User: What is the target, and where does the binder sit?

Advisor: The target is a transglycosylase SLT domain-containing protein from Betaproteobacteria, possibly a single domain of it. The site is a mostly helical surface that mixes hydrophobic and charged side chains.

User: Here is the target sequence: MMDMPQDMQERVMCSITAAIKYEIPANILLAIAEKEGGKPGQWVRNSNGTHDVGSLQFNTAYLQDLSRYGITADHVAQADCYAHDLAAWRVRQHIKNDRSDIWTKAANYHSRMPEYNSRYRADLIARAVKWVDWLEERFGGE

And here is the starting 65-residue minibinder: MNLEILIAVLNSFKKFLSPKYKRKAAKLIEKLKKSGGLSSKEKKEVQKEIKEIFKEYRKILKKEQ

What kind of evidence do we have?

Advisor: Every structure, and every gain, loss or tie, is computed rather than measured. Each trial mutates the binder and is compared with the parent sequence, the best design so far.

User: Is complex formation favoured or disfavoured by Leu6Ile/Lys15Glu?

Advisor: Neither, by prediction, so the parent sequence stays. In the binder's first helix, Ile6 keeps leucine's contact with target Phe139 and adds Gly140. Lys15 pairs with target Glu23 but lies near the similarly charged Arg92, whereas Glu15 has no steady partner. Losing an attraction and a repulsion together may even out.

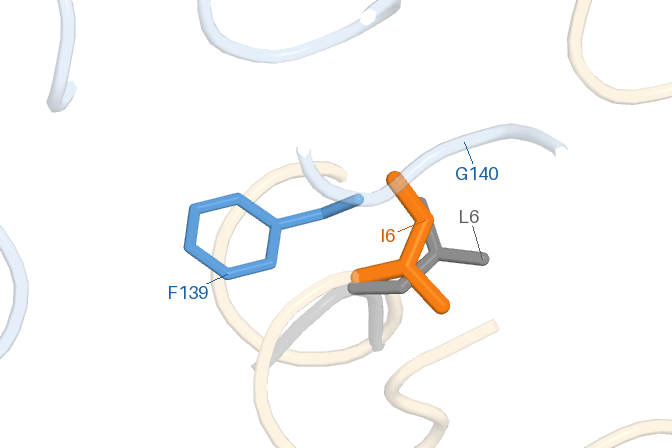
Leu6Ile beside target Phe139 and Gly140, with the old side chain gray, the new one orange and target residues blue. Here and below, any dashes link polar atoms that lie close in one sampled model; the text follows the consensus of the predictions, so the two can differ.

User: How does Phe54Ile alter the interaction?

Advisor: The predicted interaction is greatly diminished. Phe54, in the binder's third helix, rests against target Val132, Leu135 and Glu136, and the variant cannot be placed reliably. Isoleucine is also hydrophobic, which suggests that the ring's size and shape matter. Phe54 stays.

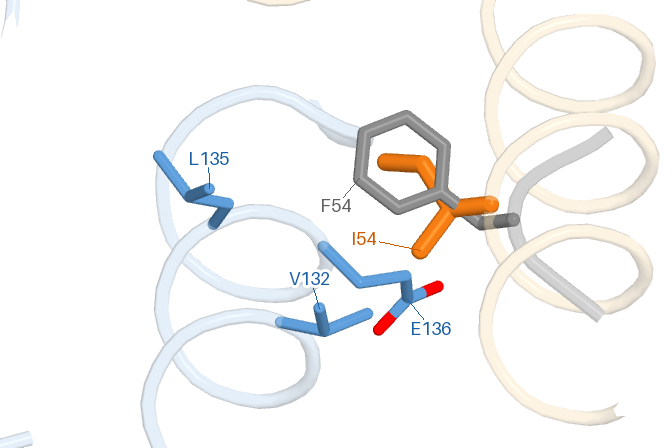
Phe54Ile with target Val132, Leu135 and Glu136.

User: Is binding preserved with Asn2Asp/Lys15Leu?

Advisor: Preserved and improved, in the prediction, making this the parent sequence. Asp2, in the binder's opening loop, still touches target Phe139 and adds a salt bridge to Arg138. Leu15 exchanges lysine's charged neighbours for target Pro25 and Ile102, which suit a nonpolar side chain. Either mutation could be responsible.

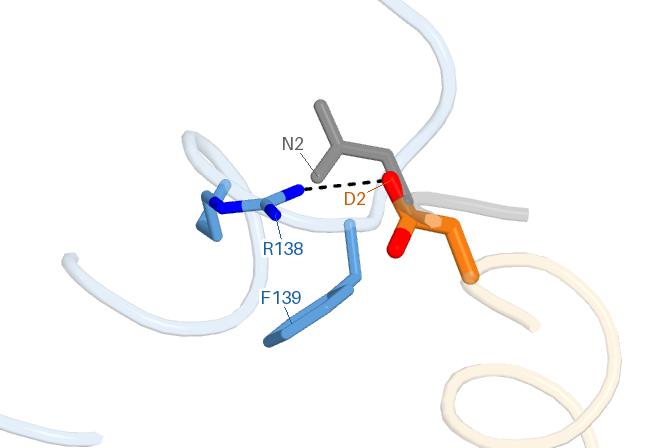
Asn2Asp with target Arg138 and Phe139.

User: What consequence does Ile5Met/Leu6Arg have?

Advisor: Predicted binding becomes weaker, and the pair is dropped. The binder shifts, with residue 5 leaving target Ile20 and Phe139 for Val12, Met13 and Ile16. Arg6 stays against target Phe139 and hydrogen-bonds to its backbone, but binder Asp2 loses target Arg138 and Phe139. The new contacts apparently fail to repay the displacement.

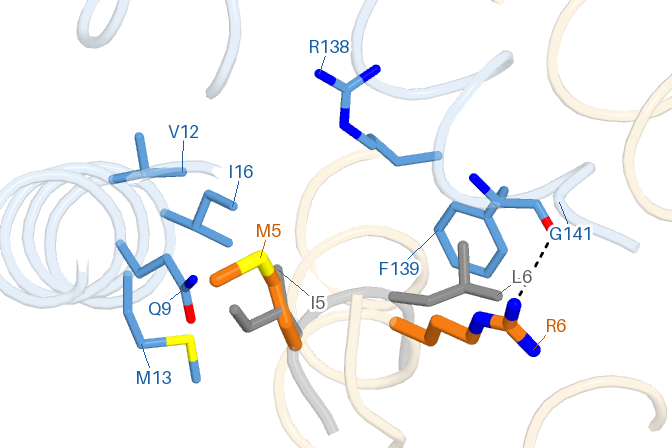
Ile5Met/Leu6Arg near target Val12, Met13, Ile16 and Phe139, with the old binder laid onto the new pose.

User: Imagine a binder differing from the parent sequence only by Ala8Pro. How would its affinity compare?

Advisor: Its predicted affinity is higher, and Pro8 is carried forward. Like alanine, it touches target Ile20, while binder Asp2 loses its salt bridge and binder Gln47 its hydrogen bond to target Gly141. These contacts do not explain the gain, especially as proline usually strains a helix.

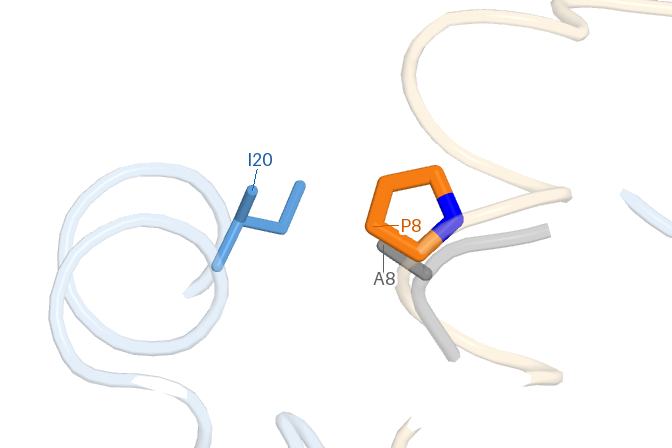
Ala8Pro with target Ile20.

User: Does Phe54Arg/Glu64Val favour or disfavour complex formation?

Advisor: Formation is strongly disfavoured in the model, and neither mutation is kept. No dependable arrangement emerges. Arginine puts a charge where the ring meets target Val132 and Leu135, and valine cannot reproduce Glu64's salt bridge to target Arg121. Both could contribute.

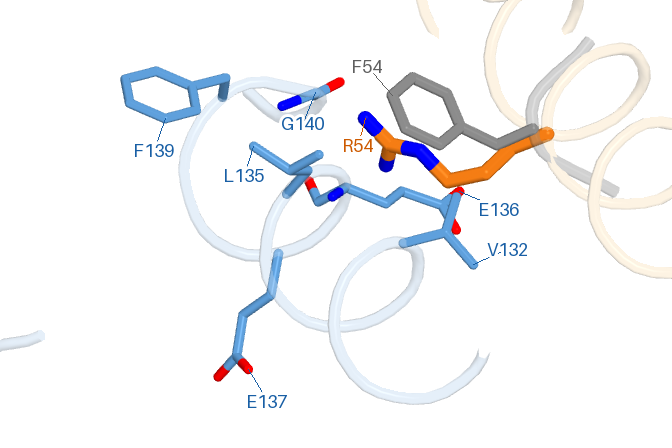
Phe54Arg laid onto the earlier pose, near target Val132, Leu135 and Glu136.

User: State how Phe54Asp/Tyr57Asp alters the interaction.

Advisor: The computed interaction is sharply diminished, so the parent sequence stands. Binder Tyr57 normally hydrogen-bonds to target Asn27 and joins Phe54 in covering target Val132. The variant has no reliable placement, plausibly because small, charged side chains cover that nonpolar surface poorly and face nearby acidic residues.

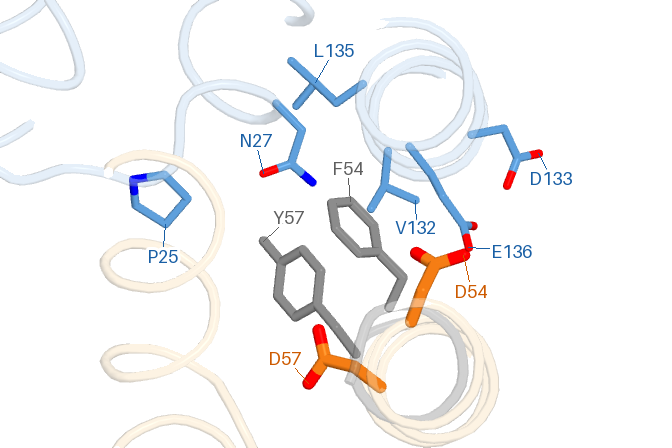
Phe54Asp/Tyr57Asp laid onto the earlier pose, near target Asn27, Val132, Leu135 and Glu136.

User: Is binding preserved in the Glu4Gln/Tyr57Trp variant?

Advisor: No, predicted binding is much reduced, and the variant is set aside. Its position on the target is uncertain. In the parent sequence, Glu4 only grazes target Ile20, while Tyr57 fits against Asn27 and Val132. Tryptophan's bulk and missing hydroxyl are the likelier cause, though this trial cannot separate the mutations.

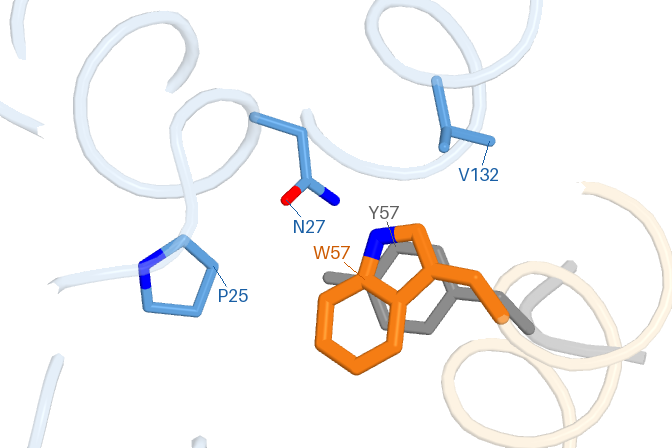
Tyr57Trp with target Pro25, Asn27 and Val132.

User: What does Asp2Asn/Leu15Lys do to binding?

Advisor: Predicted binding is essentially unchanged, so Asp2 and Leu15 remain. Asn2 keeps target Phe139 and adds a backbone hydrogen bond to it, while Lys15 gives up target Pro25 and sits near the positive Arg92. Undoing this once helpful pair costs little with Pro8 present, so its benefit seems to depend on context.

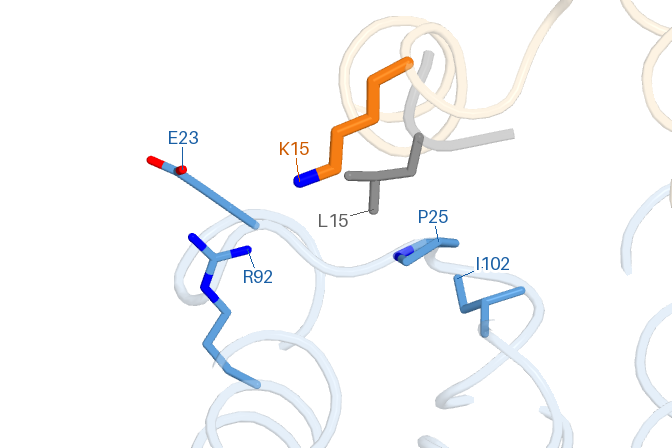
Leu15Lys with target Glu23, Pro25, Arg92 and Ile102.

User: Is the complex favoured or disfavoured by Gln47Lys/Phe54Asn?

Advisor: Heavily disfavoured, by prediction, and the pair is discarded. Binder Gln47 ordinarily touches target Glu142, but this variant's contacts cannot be trusted. Asparagine is a small, polar substitute for the ring on target Val132 and Leu135, a mismatch consistent with the earlier Phe54 replacements.

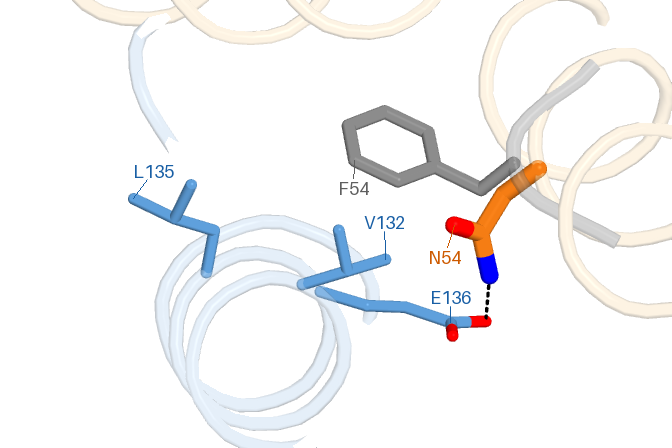
Phe54Asn with target Val132, Leu135 and Glu136.

User: How does Leu61Met change the interaction?

Advisor: It leaves the modelled interaction about the same, and Leu61 stays. Both side chains reach from the third helix to target Trp103, Val129 and Val132, and methionine also meets Ala128. A flexible hydrophobic residue of similar size seems tolerated here.

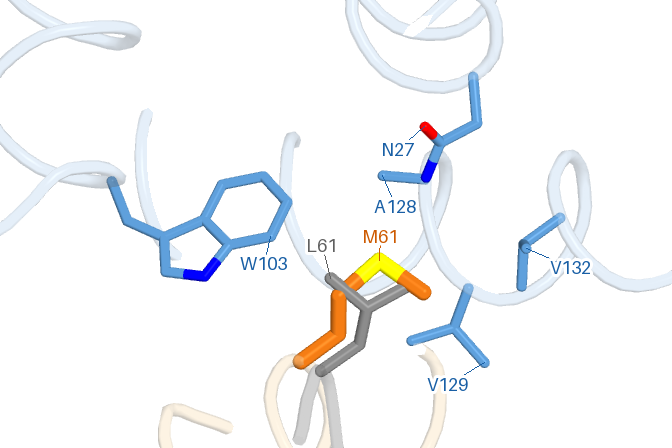
Leu61Met with target Trp103, Ala128, Val129 and Val132.

User: Does Gln47Arg/Leu61Trp preserve binding?

Advisor: No, computed binding falls steeply, so neither is adopted. Arg47 only brushes the target's end, where glutamine rests on Glu142. Trp61 keeps target Trp103 but trades Val129 and Val132 for Pro25 and Ile102. The binder shifts, and its Ser12 and Leu15 lose target Pro25, perhaps because tryptophan is too large for leucine's place.

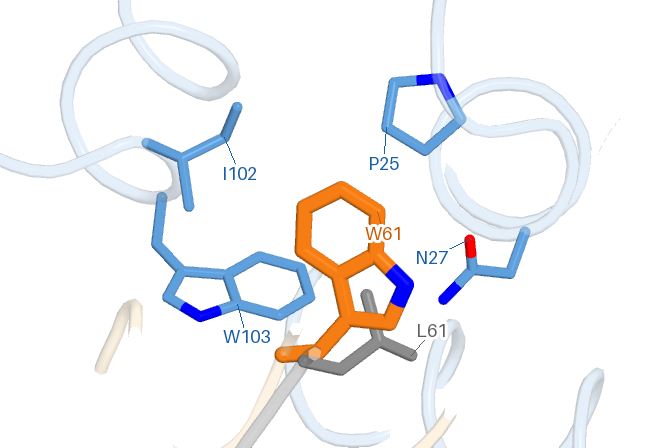
Leu61Trp near target Pro25, Ile102 and Trp103, with the old binder laid onto the new pose.

User: What is the consequence of Glu64Met?

Advisor: Binding is predicted to become far weaker, so Glu64 is retained. Near the end of the third helix, glutamate lies against target Trp103 and Ile125 and pairs with Arg121. Methionine keeps only Trp103. The lost charge pairing and packing probably outweigh any relief from repulsion by target Asp101.

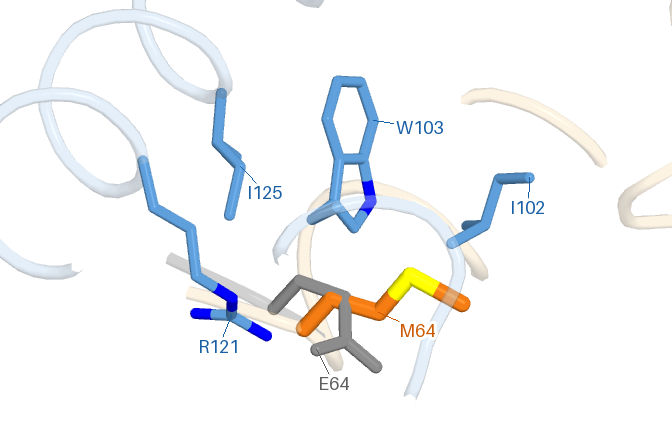
Glu64Met with target Trp103, Arg121 and Ile125.

User: Suppose only Ser12Phe/Phe16Met is introduced. How would affinity compare?

Advisor: Expected affinity is far below that of the parent sequence, which stays. Binder Ser12 sits against target Pro25, and Phe16 nestles among target Pro25, Ile28, Ile102 and Trp103. The variant finds no convincing fit. Crowding at position 12, loss of the ring at 16, or both may be responsible.

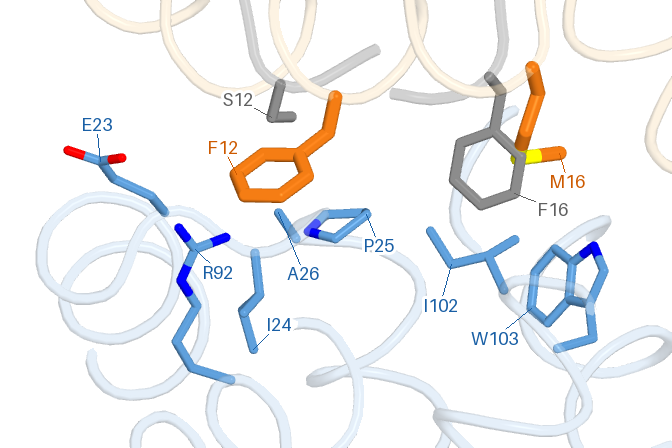
Ser12Phe/Phe16Met with target Pro25, Ile102 and Trp103.

User: Is complex formation favoured or disfavoured by Phe54Asn/Arg58Val?

Advisor: Strongly disfavoured, according to the prediction, and both are dropped. The binder's placement becomes uncertain. Besides removing the ring from target Val132 and Leu135, the pair removes Arg58's salt bridges to target Asp133 and Glu136, which valine cannot form. Arginine's own contribution remains unresolved.

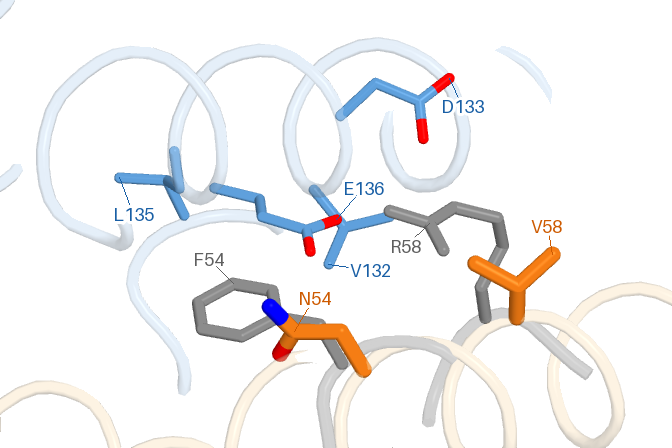
Phe54Asn/Arg58Val laid onto the earlier pose, near target Val132, Asp133, Leu135 and Glu136.

User: State how Phe54Leu/Leu61Phe alters the interaction.

Advisor: The predicted interaction is greatly diminished, leaving the parent sequence in place. Leu54 keeps target Leu135 and Glu136 but misses Val132. Phe61 adds target Ala128 to leucine's contacts, yet binder Phe16 loses target Ile28 and Trp103. Swapping these residues preserves composition, so where the bulk sits appears to matter.

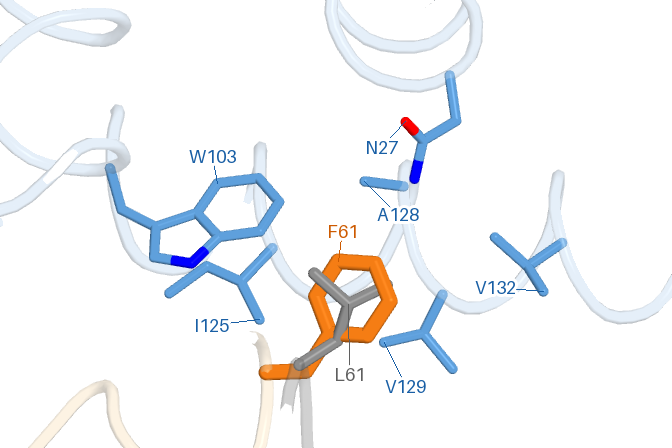
Leu61Phe with target Trp103, Ala128, Val129 and Val132.

User: Is binding preserved with Ile5Met/Leu6Ala?

Advisor: Predicted binding is preserved and improved, and this becomes the parent sequence. Met5 keeps target Phe139 while giving up Ile16 and Ile20. Ala6 settles against Phe139, which Leu6 only skims, and binder Met1 and Asp2 gain backbone hydrogen bonds to target Gly141 and Phe139, respectively. Since Met5 also appears in the poorer Arg6 variant, the small alanine may be what lets the chains approach, though neither mutation is tested alone.

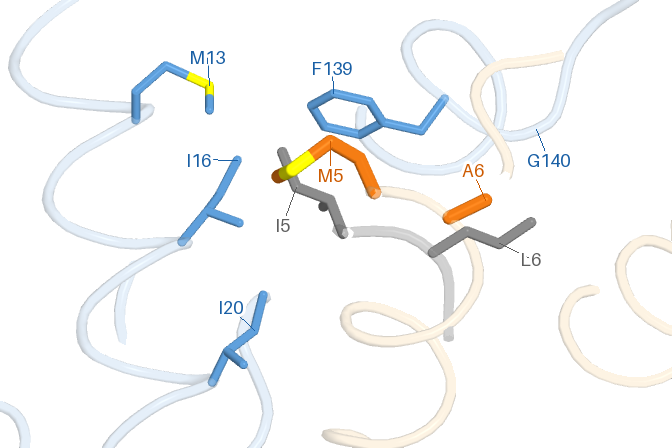
Ile5Met/Leu6Ala with target Ile16, Ile20, Phe139 and Gly140.

User: Which design is best overall?

Advisor: The one carrying Asn2Asp/Ile5Met/Leu6Ala/Ala8Pro/Lys15Leu. It is predicted to bind far better than the start, with a confidently modelled interface.

Its sequence is: MDLEMAIPVLNSFKLFLSPKYKRKAAKLIEKLKKSGGLSSKEKKEVQKEIKEIFKEYRKILKKEQ

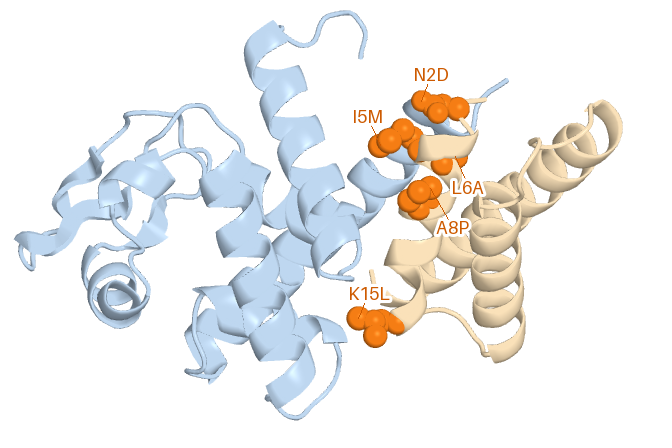
The final complex, with the target pale blue, the binder pale orange and side chains that differ from the start as orange spheres.

User: What does this target want from a binder?

Advisor: The predictions favour a third helix with Phe54 on target Val132 and Leu135, Tyr57 bonded to target Asn27, and leucine or methionine at 61 beside target Trp103. They also favour Glu64, although its salt bridge to target Arg121 is not seen in the final model. Single mutations support Phe54 and Glu64 directly. The case for Tyr57, a positive Arg58 near target Glu136, and a small Ser12 and aromatic Phe16 near target Pro25 rests on paired mutations.

The predicted gains lie in the binder's opening loop and first helix: Asp2, Met5 and a small Ala6 around target Phe139, Pro8 against target Ile20, and a nonpolar Leu15, though the pair at 2 and 15 seems optional. The predictions argue against replacing Phe54, even with another hydrophobic residue, and more tentatively against extra bulk at 12, 57 or 61.